# Designing a minibinder against an ApaG domain

A protein surface built largely from β-strands poses a mixed chemical problem. Its nonpolar side chains favor burial, while its charged groups and exposed backbone need polar partners to replace any water a binder displaces. Here that surface belonged to an ApaG domain-containing protein from Methylacidiphilum, and the binder was an 89-residue miniprotein. All structures were computed, and every verdict on binding is a prediction from a score of the modeled interface.

Target sequence: MPQFLKKIDDVKVIIEHLEFERTKDPSSYYLYVCFYYISIVNLSPQTIVLKGRKWIVTNDLGEKMVIEGMGIVGAYPKLRLGEKFRYSSHHIFSRPSVAEGAYFGIDSEGFPIVVPIPKFSLLIPQQID

Starting binder: MKKIVKDEDYELIKDGNKVKLVFSKDSKFSKVFQKFLEMILDDILELRGGDADAAFEQLASILKNNKEFFLEEFAKDDEGKIIIDDKNQ

A model of the two together, with the target as the first chain:
């Protein structure tokens, strides 16, 4: 791994909560929504700024959907030692899937960082309620 | 005076007090990652007090040392489906 993109050991991503709902597709396809609730905690001595994220959602057929975007829910969190950023958002899926990804940003010296997101499963709700 | 780093995917140009990062039309970097690198340049300039030479040298080094990793990490699933720019609010 290049020297300037070392893994940051002290930035933690915590999947706080997942909710799964069924959406009704007027075209007779069933779509599901995972609402996820994440905390990003900077336990490192450096101040960081998060700039965006990349998600990879892989379904049980091995098909991948890649989601990228600048910002995190429209924000660019600046996190000093001990600070947190909490947010919620969602993934839409049609089959059992695994979500994974990373946040990318910059450290206090102007070097890019990558913060891995722990994998989590996107589960089909058993019933409508 | 004027410094240029040319690459098949980008050009980094310093001209006087200005530093510019320009991506080729067929760049292997995704549009989101291009935006990220542009923001990195802006942040480096601010950190260096507007010192264009220092910002140029730092970003040139970052790109030189990390291009392969950037492409592997951020393009490793290009064979996947659509790249979606998720507008979270």
């Amino acid at each position: 791994m290049p020297q300037f993109l070392k893994k940051i050991d002290d930035v933690k991503v915590i999947i706080e909560h997942l909710e799964f709902e069924r959406t009704k597709d007027p075209s007779s396809y069933y779509l599901y929504v995972c609402f996820y609730y994440i905390s990003i905690v900077n336990l490192s001595p450096q101040t960081i700024v998060l700039k965006g994220r990349k998600w990879i959602v892989t379904n049980d057929l091995g098909e991948k959907m890649v989601i990228e975007g600048m910002g995190i829910v429209g924000a660019y969190p600046k996190l000093r030692l001990g600070e947190k950023f909490r947010y919620s958002s969602h993934h839409i899926f049609s089959r059992p899937s695994v979500a994974e990804g990373a946040y990318f940003g910059i450290d206090s010296e102007g070097f890019p960082i990558v913060v891995p997101i722990p994998k989590f499963s996107l589960l089909i709700p058993q019933q409508i309620d | 005076m004027k410094k240029i780093v040319k690459d098949e995917d980008y050009e980094l140009i310093k001209d006087g007090n200005k530093v510019k990062l320009v991506f080729s039309k067929d760049s292997k970097f995704s549009k989101v990652f291009q935006k990220f690198l542009e923001m990195i340049l802006d942040d480096i300039l601010e950190l260096r007090g507007g010192d264009a030479d220092a910002a140029f040298e730092q970003l040139a080094s970052i790109l030189k040392n990390n291009k392969e990793f950037f492409l592997e990490e951020f393009a490793k699933d290009d064979e996947g489906k659509i790249i979606i720019d998720d507008k979270n609010q």

In the starting model, the binder's first helix lay across target K51, M70, F104, I106 and P112. Its second helix met the target's E109–V114 stretch, and its fourth strand paired with target K64–E68. Each step applied substitutions to the parent, the best design up to that point. Substituted positions always belong to the binder.

## Step 1: M39→F, I62→A, D85→S

The predicted effect of M39→F, I62→A and D85→S was strongly negative. In helix 1, phenylalanine kept methionine's contacts with target K51 and M70 but lost Y76. In helix 2, alanine still reached target P112 but no longer F111, plausibly leaving a hydrophobic gap. Strand position 85 was peripheral before and after. The starting design remained the parent.

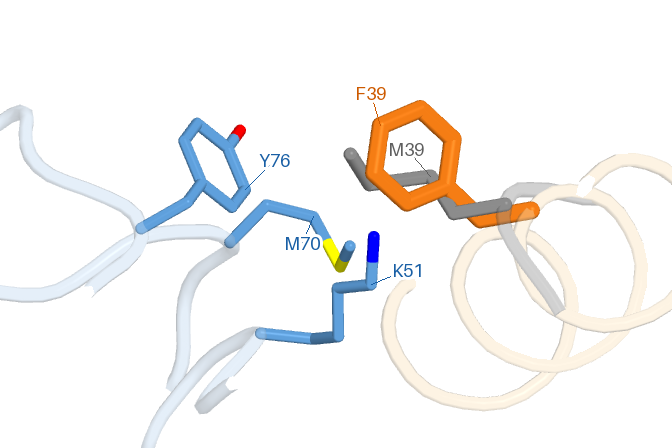
M39→F beside target K51, M70 and Y76, with the old side chain gray, the new one orange and target residues blue. Here and below, any dashes link polar atoms that lie close in one sampled model; the text counts only contacts that most of the models share.

## Step 2: K35→R, I44→M, F70→M

With K35→R, I44→M and F70→M, the design came out behind in the prediction and was dropped. In helix 1, R35 preserved the contact with target M70, but M44 only grazed target G110. In helix 2, position 70 traded target P112 for L5. Binder R48 and Q58 also lost hydrogen bonds to the backbone of target E109 and G110, respectively, suggesting a looser hold on that turn.

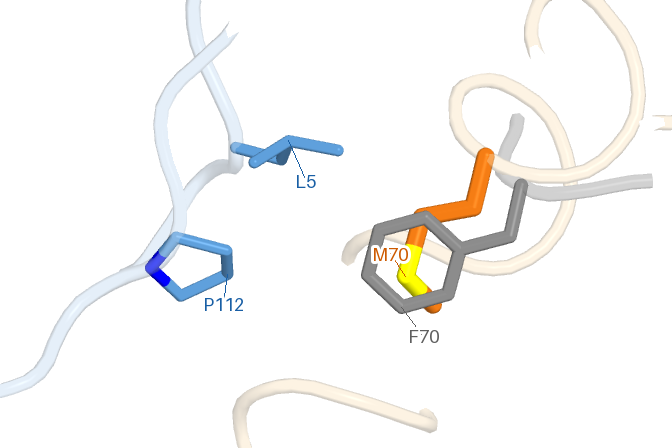
F70→M with target L5 and P112.

## Step 3: V32→L, K35→F

V32→L with K35→F scored about level with the parent, which was retained. Both helix 1 positions kept their partners: target E68, G69, M70 and F104 for residue 32, and M70 for residue 35. Binder S30 lost its hydrogen bond to target E68. The larger hydrophobic groups apparently found nothing new to cover.

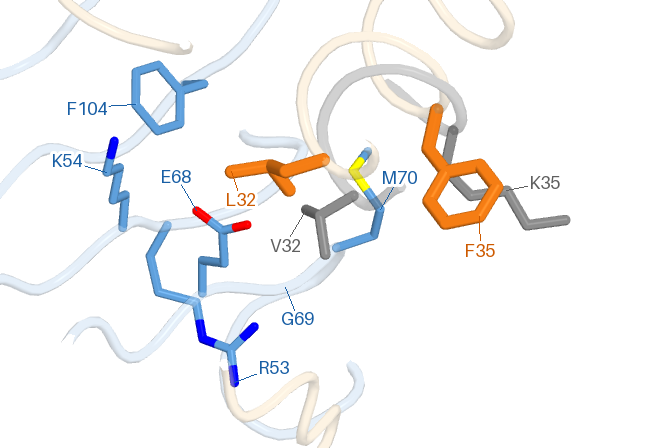
V32→L and K35→F near target E68, G69, M70 and F104.

## Step 4: I82→Y, Q89→G

The design carrying I82→Y and Q89→G was superior by the score and became the parent. Strand residue I82 had made little contact, whereas tyrosine lay against target V66 and E68 and hydrogen-bonded to E68. At the C-terminus, Q89 had only brushed the target, but the backbone of G89 hydrogen-bonded to target Y36, R53, W55, Y87 and S89. Removing the side chain may have let the chain end settle there.

The strand pairing also shifted, with binder I83 replacing I84 opposite target V66 and E68. Neither substitution was tested alone, so the credit cannot be divided.

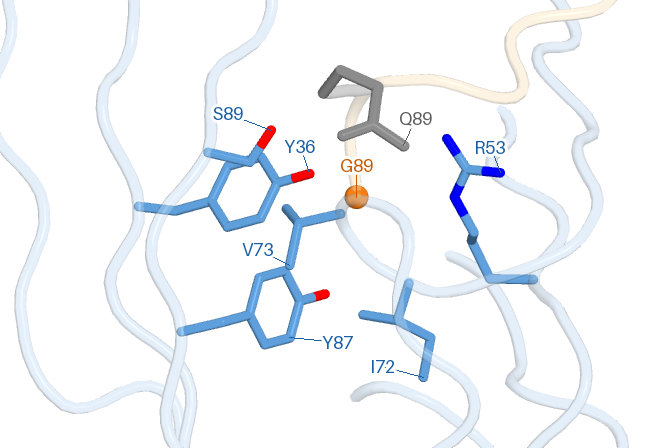
Q89→G near target Y36, R53, Y87 and S89, with the old binder laid onto the new pose.

## Step 5: I83→T, D85→E

I83→T and D85→E had a negative predicted effect and were discarded. I83 had rested against target M65 and paired with the backbone of V66 and E68, while D85 had used its backbone to bond to target R53 and E68. T83 merely touched V66 and E68, and E85 hardly engaged. Although both residues resemble those they replaced, the strand seems to have slipped out of register.

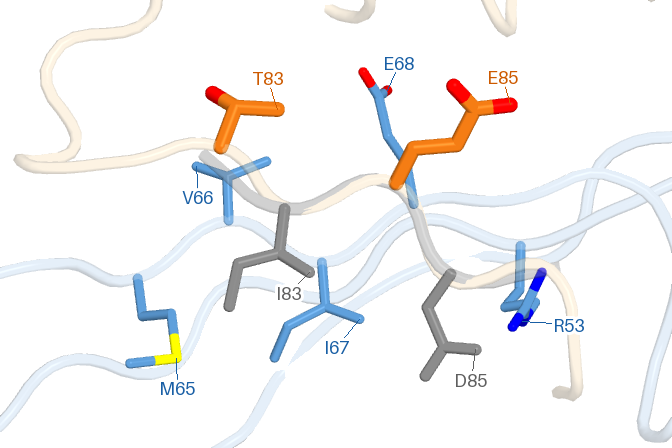
I83→T and D85→E beside target R53, M65, V66 and E68.

## Step 6: I40→Y, I62→T, F70→I

Combining I40→Y, I62→T and F70→I gave a design inferior by the score, so the parent stood. Y40 kept target I106 and P112, added G110 and F111, and hydrogen-bonded to the G110 backbone. However, T62 lost target F111, as did binder Q58, and I70 lost P112. Reduced packing along helix 2 may have outweighed the tyrosine's reach, or the ring may have crowded its neighbors.

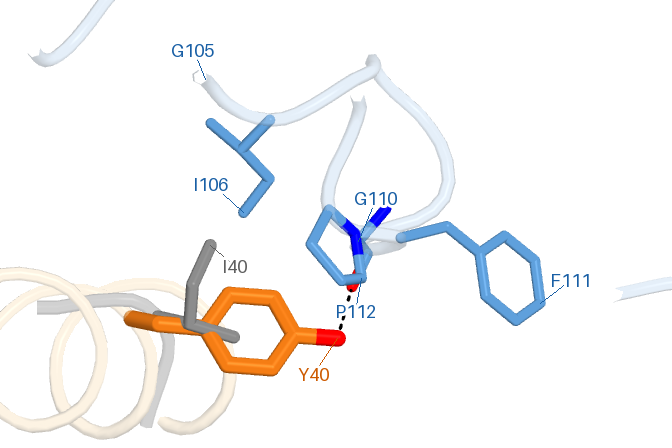
I40→Y with target I106, G110, F111 and P112.

## Step 7: F36→L, Q58→N, F70→Y

F36→L, Q58→N and F70→Y came out far behind in the prediction and were not kept. Unlike phenylalanine, L36 did not reach target G105 or P112. Q58 had hydrogen-bonded to the backbone of target E109 and G110 and leaned on F111, but asparagine, one methylene shorter, made no lasting contact. Y70 kept target L5 and P112, making the two shortened side chains the likelier causes.

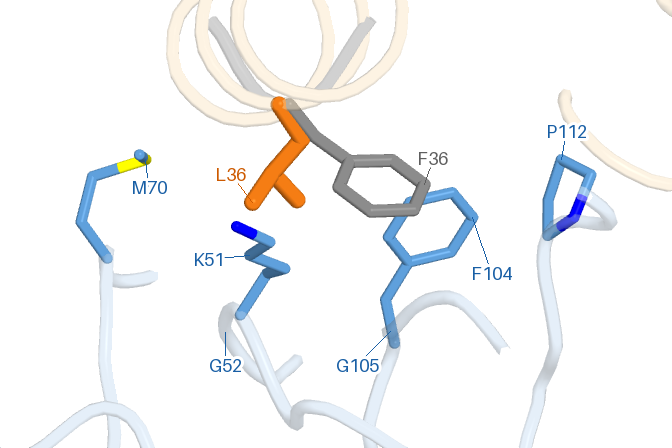
F36→L among target K51, M70, F104, G105 and P112.

## Step 8: I40→Q, A75→W

The prediction placed I40→Q with A75→W behind the parent, and both were dropped. Q40 retained target I106 and bonded to the G110 backbone, but gave up P112, while binder Q58 lost its own bond to G110. In a loop where alanine had made little contact, W75 reached target K54, I56 and A102. That addition perhaps could not offset placing a polar amide in a nonpolar patch.

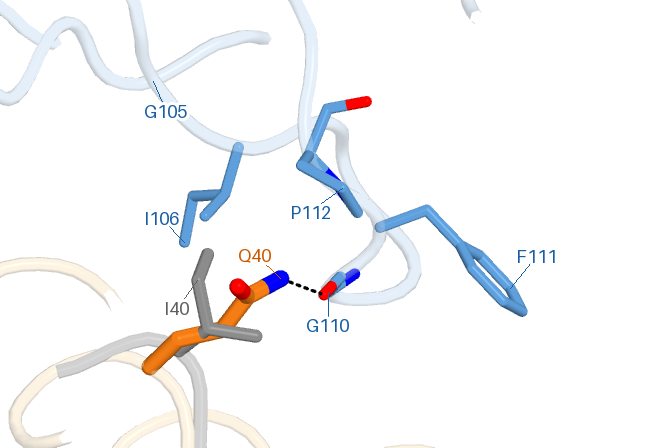
I40→Q near target I106, G110 and P112.

## Step 9: K87→R, N88→S

K87→R and N88→S had an essentially neutral predicted effect, leaving the parent in place. Tail position 87 stayed at the fringe of the interface. S88 reproduced asparagine's hydrogen bonds to target R53 and V73. These came from the binder's backbone, which probably explains why another small polar residue served.

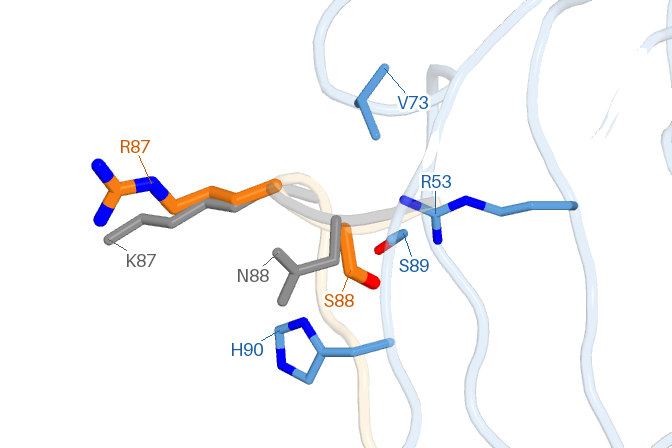
K87→R and N88→S near target R53 and V73.

## Step 10: K35→T, Q58→K

By the score, K35→T with Q58→K was far inferior, and the parent was kept. T35 still touched target M70. K58 retained target F111 and the bond to the E109 backbone but lost the bond to G110, and binder I44 also left G110. Glutamine's amide can both donate and accept hydrogen bonds, whereas lysine's charged tip only donates, which may suit this turn poorly.

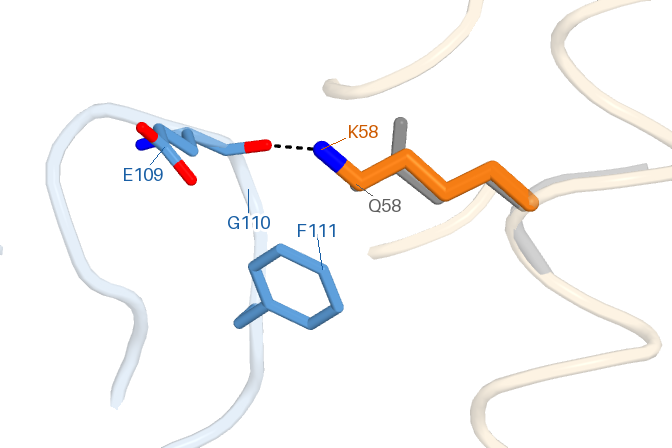
Q58→K facing target E109, G110 and F111.

## Step 11: I40→V, I84→N, D86→I

A large negative predicted effect followed I40→V, I84→N and D86→I, and none was carried forward. The smaller V40 kept target I106 but lost P112. Position 84 remained marginal. In the tail, D86 had hydrogen-bonded to the backbone of target M70, which an isoleucine side chain cannot do, and I86 found no stable partner. Either loss could have contributed.

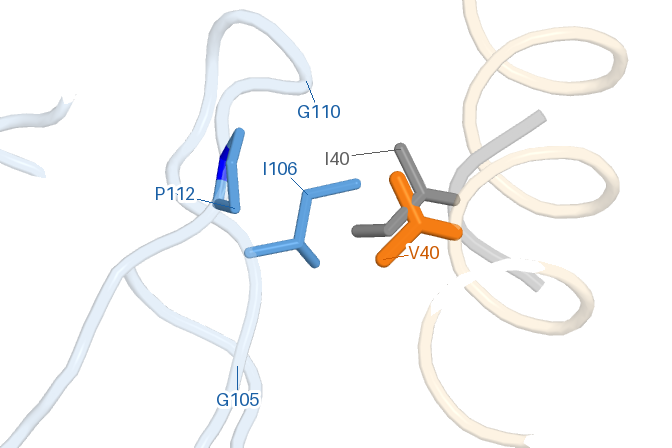
I40→V with target I106 and P112.

## Step 12: L47→K, D86→E

The L47→K, D86→E variant was inferior by the score and was set aside. Leucine had touched only target E109, while K47 added S108 and a bond to the D107 backbone. E86 preserved the bond to target M70. Elsewhere, binder D43 lost its salt bridge to target K51, and binder Q58 its bond to G110. The lysine, one helical turn from D43, may have competed for that carboxylate.

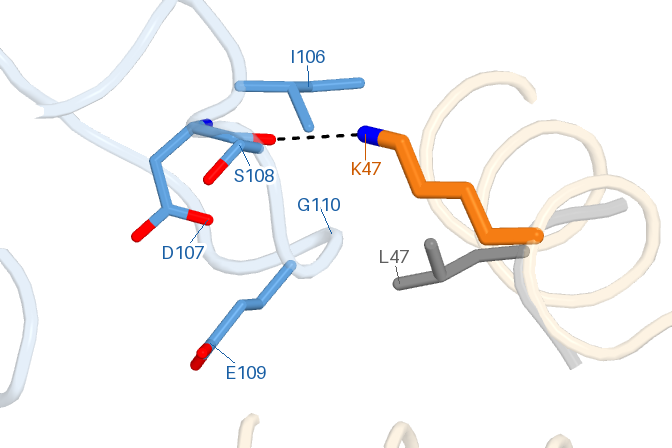
L47→K beside target D107, S108 and E109.

## Step 13: F36→H, G80→E

F36→H and G80→E put the design far behind in the prediction, so the parent was unchanged. Histidine, smaller and more polar than phenylalanine, lost target G105 and P112, just as leucine had. G80 had skimmed target K64, but E80 made no persistent contact despite its complementary charge. Binder K81 also lost its backbone pairing with K64, so both helix and strand may have suffered.

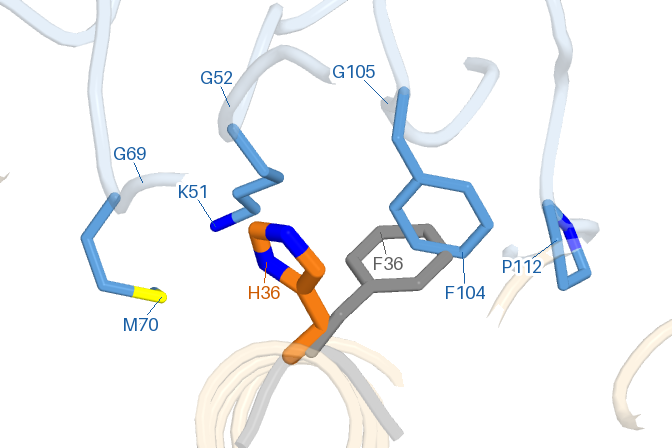
F36→H among target K51, M70, F104, G105 and P112.

## Step 14: M39→V, I40→L, G80→A

The predicted effect of M39→V, I40→L and G80→A was positive, and this design became the parent. V39 kept only target K51, giving up M70 and Y76. L40 held both I106 and P112, and A80 now rested against target K64. Binder F36 gained target I106, and binder D85 formed a salt bridge with R53, although binder Y82 lost its contacts with E68. Helix 1 may have seated more snugly, but no single substitution can be credited.

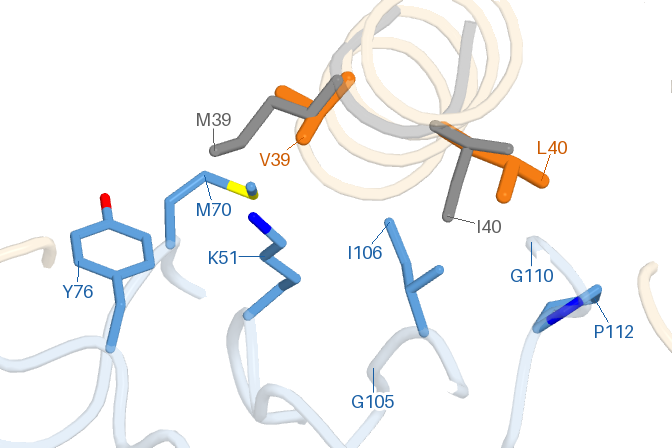
M39→V and I40→L near target K51, M70, I106 and P112.

## Step 15: S30→H, E73→I, A75→W

S30→H, E73→I and A75→W came out behind in the prediction and were rejected. Loop residue H30 kept serine's hydrogen bond to target E68 and also leaned against it. I73, in helix 2, preserved the backbone bond to target K54, while W75 scarcely met K54. These contacts do not explain the decline.

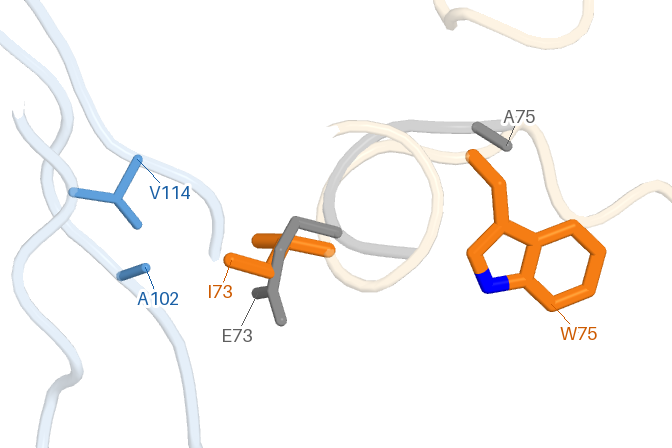
E73→I and A75→W with target A102 and V114.

## Step 16: F70→M, K81→Q

F70→M with K81→Q made little difference to the score, and the parent stayed. Methionine largely gave up phenylalanine's contact with target P112, while Q81 maintained the backbone pairing with target K64 and V66. This suggests that the ring at position 70 was dispensable here, and that F70→M may not have driven the decline in step 2.

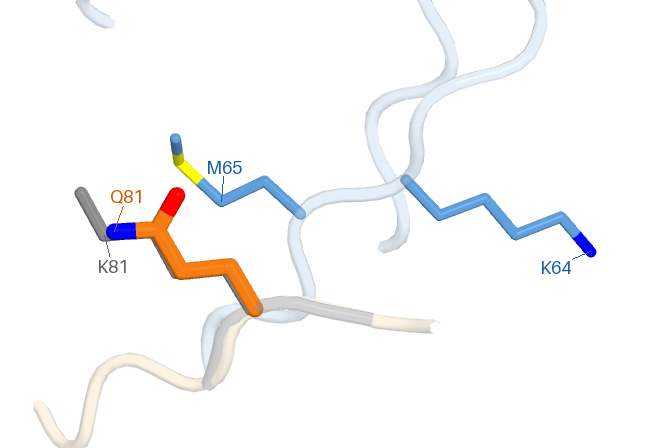
K81→Q beside target K64 and M65.

## What the target wants from a binder

The best design came from step 14 and carried M39→V, I40→L, G80→A, I82→Y and Q89→G. It was far superior to the start by the score, and its interface was modeled with confidence.

Final binder: MKKIVKDEDYELIKDGNKVKLVFSKDSKFSKVFQKFLEVLLDDILELRGGDADAAFEQLASILKNNKEFFLEEFAKDDEAKYIIDDKNG

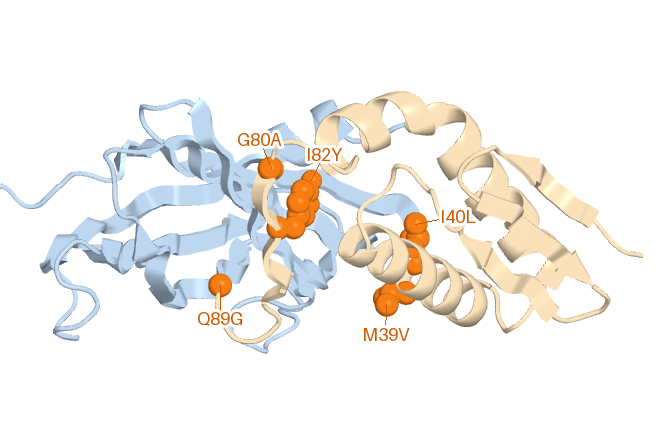
The final complex, with the target pale blue, the binder pale orange and side chains that differ from the start shown as orange spheres.

Because substitutions came in groups, the preferences at individual positions are inferences. The predictions favor a hydrophobic center over target F104, I106, F111 and P112, supplied by binder F36, leucine or isoleucine at 40, and I62, with valine sufficing at 39. Around it, they favor binder Q58 bonding to the target E109–G110 backbone and binder D43 pairing with target K51.

Along the target's K64–E68 strand, the predictions favor an intact backbone pairing, with binder A80, Y82, I83 and D85. Beyond it, they favor a carboxylate at 86 for the target M70 backbone and a terminal glycine near target R53. Binder positions 32, 35, 70, 81, 87 and 88 tolerated some change.

The changes to avoid are smaller or more polar residues at 36, 40 and 62, replacement of Q58, and anything that unsettles the strand pairing. Added bulk, such as tyrosine at 40 or tryptophan at 75, brought no predicted gain in the combinations tried, even when it reached more of the target.